# Designing an antibody against a halobacterial zinc finger protein

The target is a small CPxCG-related zinc finger protein from Halobacteria. Its site spans two helical stretches and nearby loops, mixing small, hydrophobic and charged side chains.

Target sequence: MACSACSEPTIAFLIPEEYREYAPVDTPAATLCTRCLTVDPEPDAVLEDPDFSRVSDAVPTSTHAAVPLALALDLASSLATNRAAIEDLLEAVERAGTDPLLAMDRLLADPEIDPQIDLERRRHQLEQFLY

Starting antibody Fv: VH: QVQLTESGPGLVAPSQSLSITCTVSGFSLTDYDVHWVRQPPGKGLEWLVVIGFAGSPDYNSALKSRLSISKDNSKSQVFLKMNSLQTDDTAMYYCARLMLEYYWGQGTTLTVSS VL: DIELTQSPATLSVTPGDSVSLSCRASQSIRNYLHWYQQKSHESPRLLIKYATTLDSGIPSRFSGSGSGTDFTLSINSVETEDFGMYFCQQSLSVPWTFGGGTKLEIK

The predicted pose of the binder on its target:
């Protein structure tokens, strides 16, 4: 499956019911781009277990952390209107045992990751007004 | 110094289209969202739309069929279009940065009248 | 859409009085509530963000309280420059919405 933004490979994952309101389209599944981290809807996916290590070693292996992290990074494209959703998702990442700011720092250090947004600036802005 | 400045036509006939421009300085449109808010004379404020720093818009659903927003990052300009204007679209139109430190433009008046 | 109801519509006070303005949300907005002041022919001015955080440069006589659905803006010892309109605004969900306002006027 190819990313809509950069055409690189993607991985598919189910969106747990508690996080469906945070997806930009109401679908049961989504894809995460292995290079630019774009999240796209996946309306027809019958999914195998996702392997987030195909994206980066910086992404948590647990879906309990990886899914809310992926959704939060996608919503970070508009921080002002998505702040409440991002806070909820990052809290879920933290409850699952992952430091989301540290995960972002590790993603920034991964040469295979080339986000569509300026992740370094977004990470700084998130730190400034969430923490 | 952060500044937002709106410019628009002032007076427009019913059924025509509005086009107003927000010019920003002191920050980059690749770093901050820009919102549009209007205020009819003597009335409250109505949020219209945001354009995210990455370019994605989010519209007030009540007005979505008539609104479009775009920007030119290199010119530091945000563009708002509204179609099918009616007299109740008469208002002060503001652009604003509503993140971290909040900044509002001075507004531009639109009057929709025959 | 989340409706914000402000009361009272008008407060008439003498400088030196202390006042409280109410904003009630139609559903919980947690702490995603902001307070603005607007004087005639001016742009809105942010006073309080996220229910309780005083914006930079705003006098300490202003304070905010509340969470969920009931919020209060308090002004200790009103000064003459405080007269004008006050609006609450929520940022929990799109569309962002504003209250109808409270006019603070000299008695």
């Amino acid at each position: 499956m190819a990313c809509s933004a950069c055409s690189e490979p993607t991985i598919a994952f189910l969106i747990p019911e508690e996080y469906r309101e945070y997806a930009p389209v109401d679908t049961p599944a989504a894809t995460l781009c292995t290079r630019c981290l774009t999240v796209d809807p996946e309306p027809d996916a019958v999914l195998e277990d996702p392997d987030f290590s195909r994206v980066s070693d910086a992404v948590p292996t647990s879906t309990h952390a990886a899914v809310p992290l992926a959704l939060a990074l996608d919503l970070a494209s508009s921080l002002a209107t998505n702040r409440a959703a991002i806070e909820d998702l990052l809290e879920a990442v933290e409850r699952a045992g992952t430091d989301p700011l540290l995960a972002m720092d590790r993603l920034l250090a991964d040469p295979e990751i080339d986000p569509q947004i300026d992740l370094e600036r977004r990470r700084h802005q998130l730190e400034q007004f969430l923490y | 110094q952060v500044q937002l400045t709106e410019s628009g036509p002032g007076l427009v006939a019913p059924s025509q289209s509005l086009s107003i421009t927000c010019t920003v300085s002191g920050f980059s449109l690749t770093d901050y969202d820009v919102h549009w808010v209007r205020q009819p004379p003597g009335k409250g404020l109505e949020w219209l739309v945001v354009i995210g720093f990455a370019g994605s818009p989010d519209y007030n659903s009540a007005l979505k069929s008539r609104l479009s927003i775009s920007k030119d990052n290199s010119k530091s300009q945000v563009f708002l279009k509204m179609n099918s204007l009616q007299t109740d679209d008469t208002a002060m139109y503001y652009c604003a940065r509503l993140m971290l430190e909040y900044y509002w433009g001075q507004g531009t008046t639109l009057t929709v009248s025959s | 859409d989340i409706e914000l109801t402000q009361s009272p519509a008008t407060l008439s006070v003498t400088p030196g009085d202390s006042v409280s303005l109410s904003c009630r949300a139609s559903q919980s907005i947690r702490n995603y509530l902001h307070w603005y002041q607007q004087k005639s022919h001016e742009s809105p001015r942010l006073l309080i963000k996220y229910a309780t955080t005083l914006d930079s440069g705003i006098p300490s006589r202003f304070s905010g309280s509340g969470s969920g659905t009931d919020f209060t803006l308090s002004i200790n010892s009103v000064e003459t420059e405080d007269f004008g309109m006050y609006f609450c605004q929520q940022s929990l969900s799109v569309p962002w919405t504003f209250g109808g306002g409270t006019k603070l006027e000299i008695k």

Binder residues carry HC (heavy chain) or LC (light chain), and all others belong to the target. Numbering is sequential along each chain. All structures here are computer models, and every effect on binding is predicted from them rather than measured.

## Trial 1: HC T30V and HC F53G

HC T30V replaces a threonine whose backbone hydrogen-bonds to target R122, and HC F53G removes a ring lying against A76, S77, I117 and R122. The pair scores far below the starting design and cannot be placed reliably on the target. Valine keeps the same backbone groups, so the lost ring seems the likelier cause, although neither mutation is tested alone.

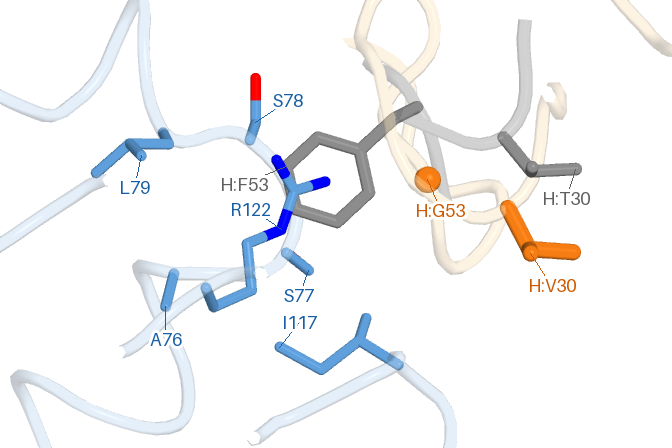
HC F53G and HC T30V near target S77, I117 and R122, with old side chains gray, new ones orange and target residues blue. These views use one predicted model apiece and draw its polar contacts as dashes; the discussion ignores those that don't recur across predictions.

## Trial 2: HC Y32S and HC F53W

HC Y32S shrinks a tyrosine that grazes target Q125, while HC F53W enlarges the ring beside I117 and R122. The predicted effect is strongly negative, and the binding geometry is uncertain. Tryptophan may be too bulky, the tyrosine may support its loop, or both.

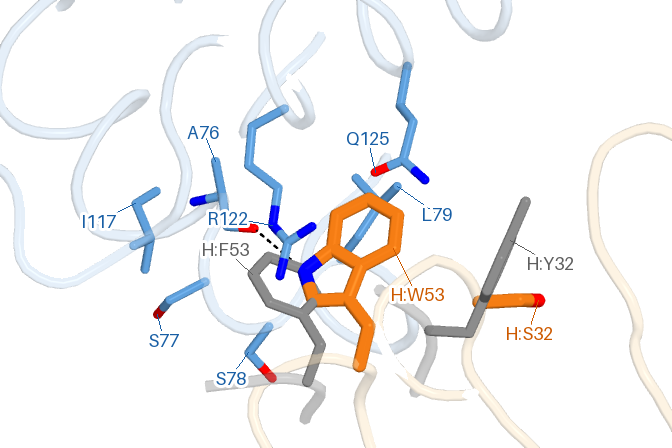
HC F53W and HC Y32S with target S77, I117, R122 and Q125.

## Trial 3: LC L92F

LC L92F puts an aromatic ring in place of a leucine that only brushes target A84. This variant scores far below the start. No dependable complex emerges to explain why, though a rigid ring may crowd this edge of the interface.

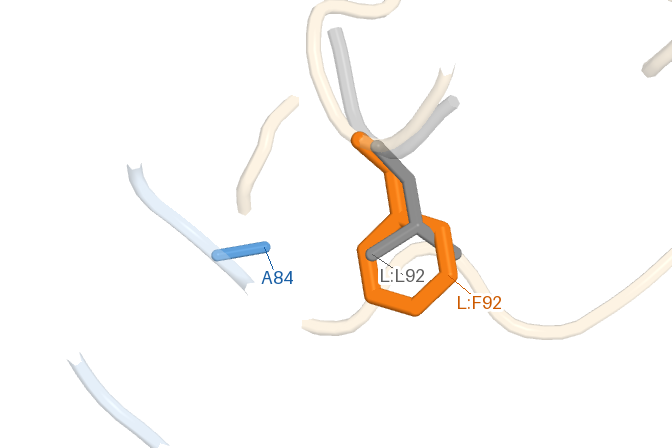
LC L92F beside target A84.

## Trial 4: HC V50A and HC A54G

HC V50A and HC A54G trim side chains that rest against target T81 and S77, respectively. The predicted effect is negative. HC A50 now hardly reaches T81, and HC D33 loses its hydrogen bond to S78. The backbones of HC G54 and HC F53 bond to that of S77, and HC D58 bonds to T81, but these gains apparently do not repay the lost contacts or glycine's added flexibility.

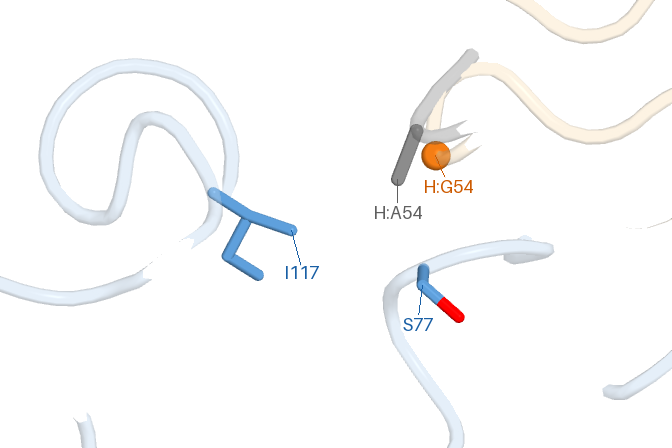
HC A54G with target S77 and I117.

## Trial 5: HC D31A and LC Y32V

HC D31A removes a carboxylate that forms salt bridges with target R121 and R122. LC Y32V replaces a tyrosine that covers A84 and hydrogen-bonds to E87. Together they score far below the start, with no trustworthy placement. Lost charge pairing is a plausible cause, but the mutations cannot be separated.

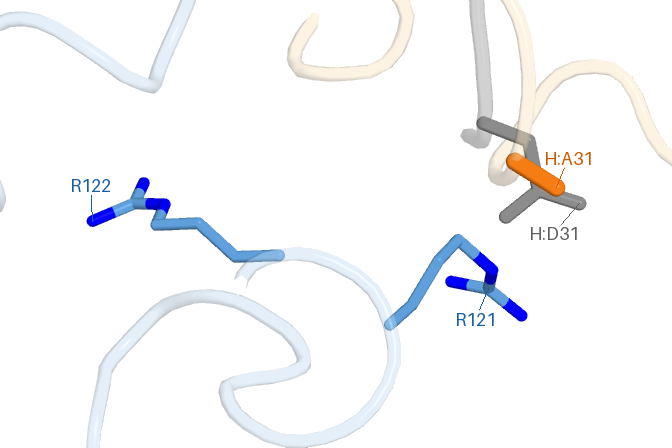
HC D31A with target R121 and R122.

## Trial 6: HC Y32N and LC L92W

HC Y32N and LC L92W alter residues in faint contact with target Q125 and A84, respectively. A large negative effect is predicted, and the complex is poorly defined. As in trial 3, an aromatic residue may fit badly at LC 92, though losing the tyrosine could also matter.

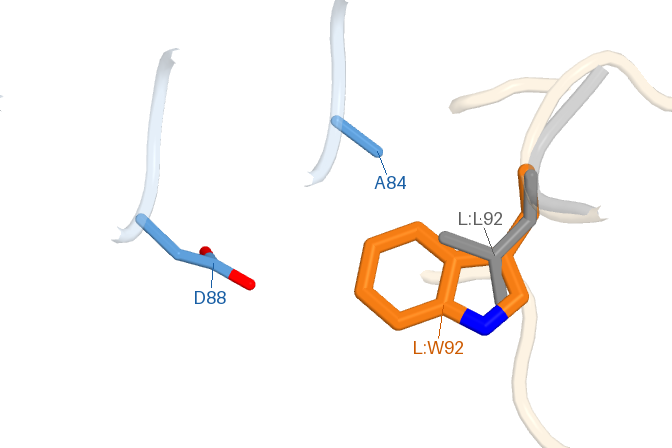
LC L92W, overlaid on the earlier design's pose, near target A84 and D88.

## Trial 7: HC D33A and HC L100M

HC D33A removes an aspartate that hydrogen-bonds to target S78 and the backbone of L79 and A80. HC L100M changes a leucine lying against F129. The design scores far below the start, and its contacts cannot be assigned with confidence. Carboxylates suit the exposed backbone NH groups where a helix begins, so alanine may remove an anchor, with methionine's share unknown.

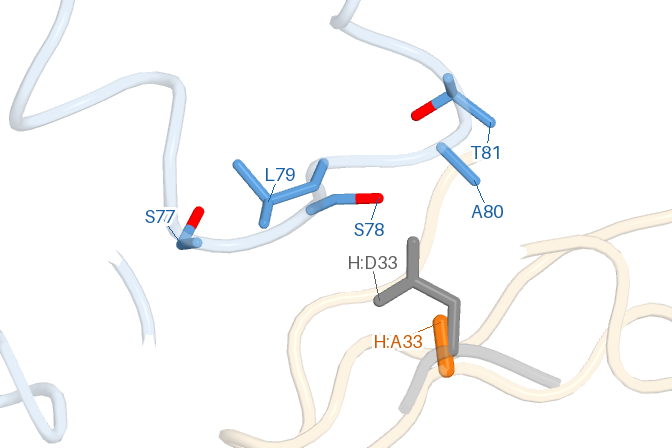
HC D33A, overlaid on the earlier design's pose, beside target S77 through T81.

## Trial 8: LC Y32H

LC Y32H substitutes histidine for the tyrosine that meets target A84 and E87. The predicted effect is strongly negative. Without a reliable complex the reason is tentative, but the polar imidazole ring may be a poor partner for the methyl group of A84.

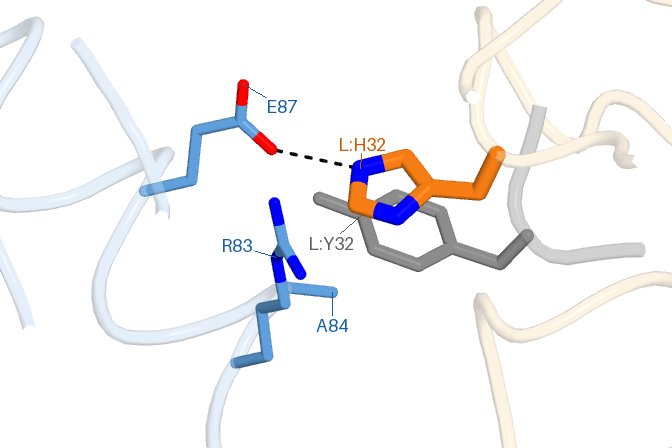
LC Y32H with target R83, A84 and E87.

## Trial 9: HC V50I and HC F53N

HC V50I enlarges the valine against target T81, and HC F53N swaps the ring beside I117 and R122 for a small amide. The result scores far below the start and yields no convincing arrangement. Crowding near T81 or the loss of nonpolar surface at HC 53 could be responsible.

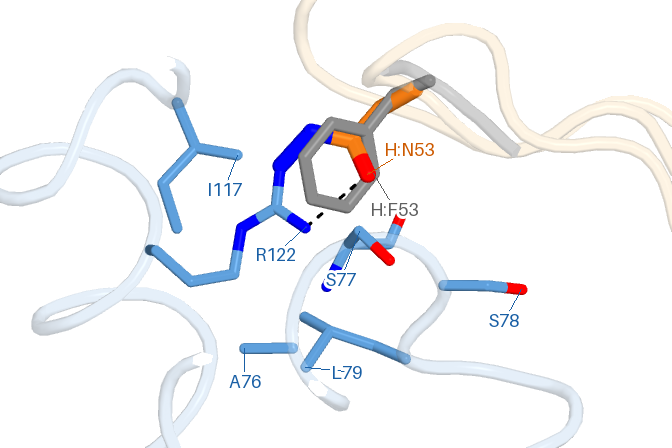
HC F53N with target A76, S77, I117 and R122.

## Trial 10: HC D31E

HC D31E lengthens the acid that pairs with target R121 and R122 and lies near the like-charged D118. Its predicted effect is large and negative, leaving the binder's placement uncertain. Since charge is preserved, reach probably matters: glutamate may overshoot the arginines or approach D118. The starting design remains the best design so far.

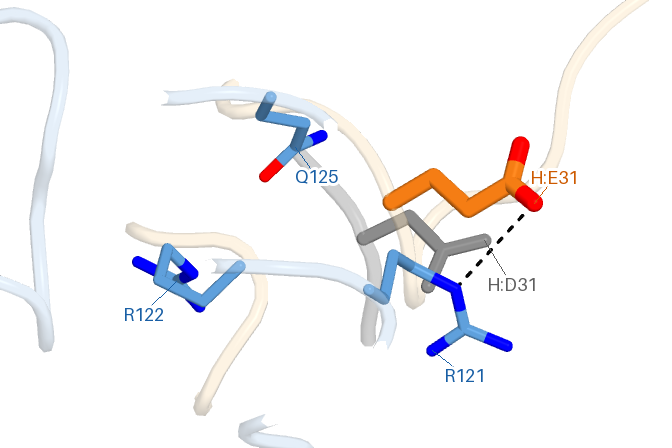
HC D31E with target R121, R122 and Q125.

## Trial 11: HC G52S and LC Y50M

HC G52S adds a side chain where glycine skims target S77 and S78. LC Y50M replaces a tyrosine that lies against R83 and hydrogen-bonds to it. The pair scores above the start, and both mutations are carried forward.

HC S52 now nestles against S78, while LC M50 keeps contact with R83 without the hydrogen bond. HC D33 gains contact with A80 but loses its bond to the L79 backbone, and HC A54 loses its packing against S77. Serine may fill a small gap, and flexible methionine may suit the arginine's hydrocarbon stem, but neither can be credited alone.

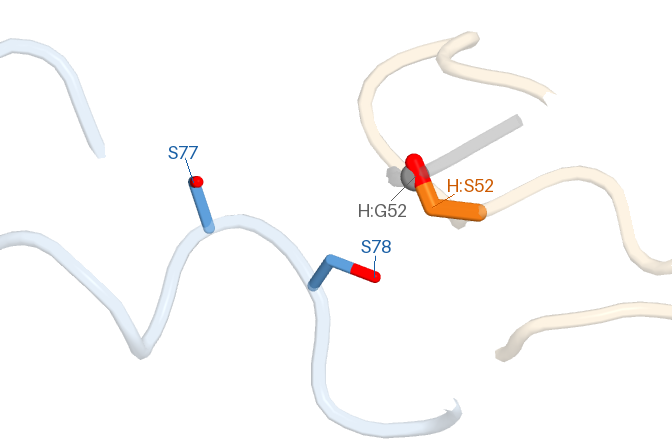
HC G52S with target S77 and S78.

## Trial 12: HC F53L

In the best design so far, HC F53 touches target S77, S78, L79 and R122, and HC F53L makes it aliphatic. The predicted effect is positive, so the mutation is kept.

Leucine retains contact with S77, L79 and R122. Hydrogen bonds appear between the HC D31 backbone and R122, between HC D33 and the L79 backbone, and between the backbones of HC A54 and S77. A compact hydrophobic residue seems to preserve packing while letting its neighbors settle closer.

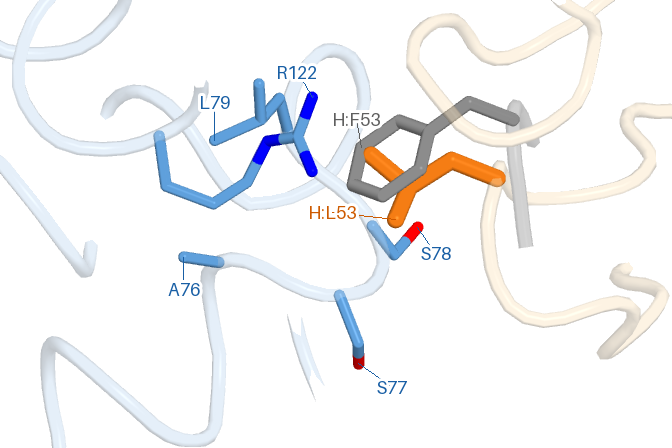
HC F53L with target S77, S78, L79 and R122.

## Trial 13: HC Y32S and HC A54H

HC Y32S removes a ring at the fringe of target R121 and Q125. HC A54H enlarges an alanine that meets S77 through packing and a backbone hydrogen bond. This combination scores below the best design so far. Histidine keeps those interactions and also reaches Q116, whereas HC S32 has no lasting target contact. The contacts do not readily explain the decline, which may reflect lost support within the antibody.

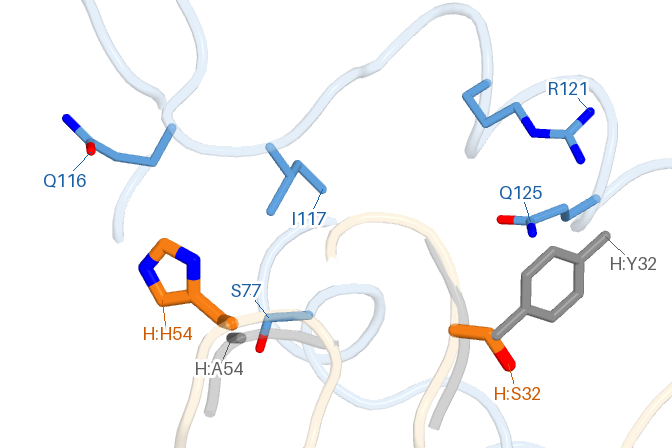
HC A54H and HC Y32S with target S77, Q116, R121 and Q125.

## Trial 14: HC S52Q and HC L53Y

HC S52Q extends a serine that touches target S78 and bonds to the S77 backbone. HC L53Y enlarges the leucine against S77, L79 and R122. The predicted effect is strongly negative.

Glutamine still meets S78, and tyrosine bonds to the A76 backbone while contacting S77, I117 and R122. However, HC D33 loses its hold on L79 and A80. The added bulk probably displaces this acid from the start of the helix.

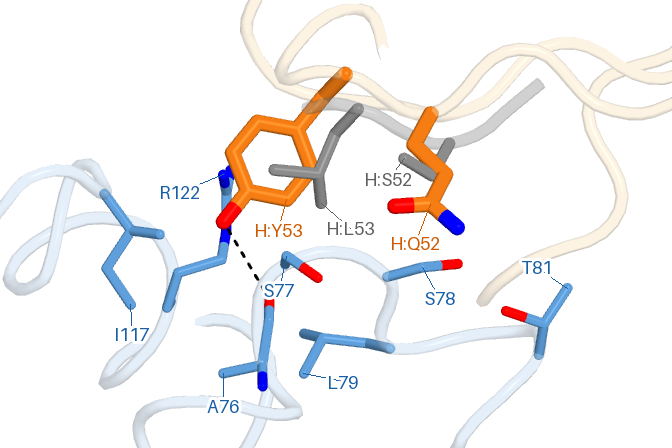
HC L53Y and HC S52Q with target A76, S77, S78, I117 and R122.

## Trial 15: HC D33E and LC Y32L

HC D33E lengthens the acid that touches target S78 and A80 and bonds to the backbone of L79 and A80. LC Y32L replaces the tyrosine that lies against R83 and A84 and bonds to E87. The variant scores above the best design so far, and both mutations are retained.

Glutamate keeps the S78 contact and L79 bond and forms a salt bridge with R122, which HC D31 gives up. HC S52 shifts its hydrogen bond from the S77 backbone to the side chain, the HC A54 backbone gains a bond to S77, and HC L53 leaves L79. LC L32 only grazes R83 and A84, so the E87 bond is dispensable here. Glutamate's reach across both parts of the site may explain the gain, but it is not tested alone.

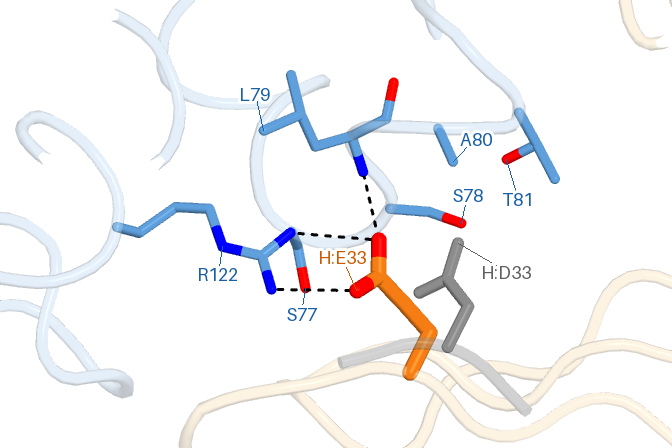
HC D33E with target S78, L79, A80 and R122.

## Trial 16: HC V50T and LC V94H

HC V50T and LC V94H put polar residues in place of valines that press against target T81. A strongly negative effect is predicted.

Histidine touches and hydrogen-bonds to T81, while threonine scarcely reaches it. HC E33 gains contacts with A80 and T81 but loses its R122 salt bridge, and HC S52 loses its S77 bond and S78 packing. Polar groups here seem to redirect the network at a cost the new bonds cannot cover.

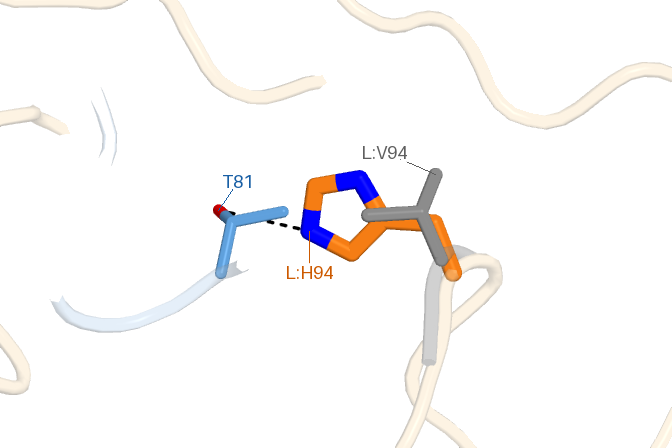
LC V94H beside target T81.

## Trial 17: HC Y32S

HC Y32S alone shortens a tyrosine in marginal contact with target R122 and Q125. It scores far below the best design so far.

Serine keeps those faint contacts, but HC V50 and LC V94 lose their packing against T81, and LC R30 loses its salt bridge with D88. New contacts from HC E33 and HC V50 to A80, and from HC D58 to T81, do not compensate. The tyrosine probably helps orient the binding loops, consistent with the setbacks in trials 2, 6 and 13.

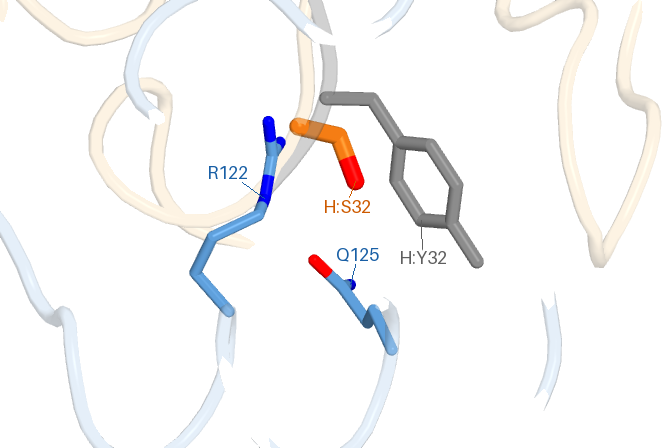
HC Y32S with target R122 and Q125.

## The final design and what the target favors

The overall best design comes from trial 15 and scores far above the start, with a confidently modelled interface. It carries HC D33E, HC G52S, HC F53L, LC Y32L and LC Y50M.

Final sequence: VH: QVQLTESGPGLVAPSQSLSITCTVSGFSLTDYEVHWVRQPPGKGLEWLVVISLAGSPDYNSALKSRLSISKDNSKSQVFLKMNSLQTDDTAMYYCARLMLEYYWGQGTTLTVSS VL: DIELTQSPATLSVTPGDSVSLSCRASQSIRNLLHWYQQKSHESPRLLIKMATTLDSGIPSRFSGSGSGTDFTLSINSVETEDFGMYFCQQSLSVPWTFGGGTKLEIK

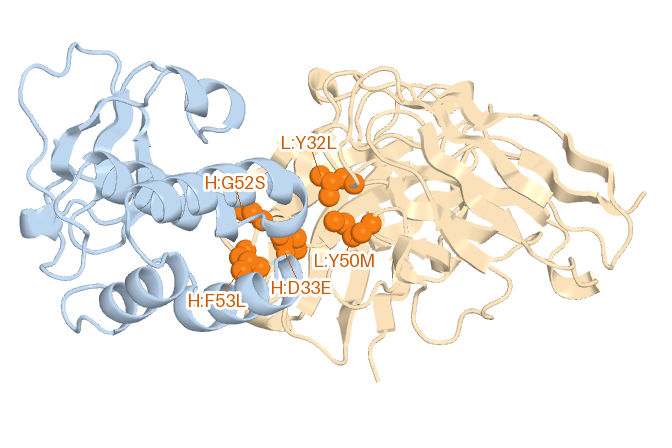
The final complex, with the target pale blue, the binder pale orange and side chains that differ from the start as orange spheres.

The predictions favor acids of suitable length facing the target's arginines: aspartate at HC 31 for R121, and glutamate at HC 33 for R122 and the L79 backbone. Around S77 and S78 they favor small residues, serine at HC 52 and alanine at HC 54, flanking a leucine at HC 53 that meets I117 and R122.

Nonpolar side chains carry much of the remaining modelled interface. HC V50, LC V94 and LC W96 surround T81, HC M99 and HC L100 cover F129, and LC M50 lies along R83, while LC R30 adds a salt bridge to D88. Of these, HC M99, LC W96 and LC R30 are never varied.

The predictions also favor keeping HC Y32 and LC L92 despite their slight target contacts. They argue against glutamate at HC 31, histidine at LC 32 and aromatic rings at LC 92. On the weaker evidence of paired mutations, they also discourage bulky residues at HC 52 and HC 53, tiny or polar ones at HC 53, and polar replacements for the valines around T81.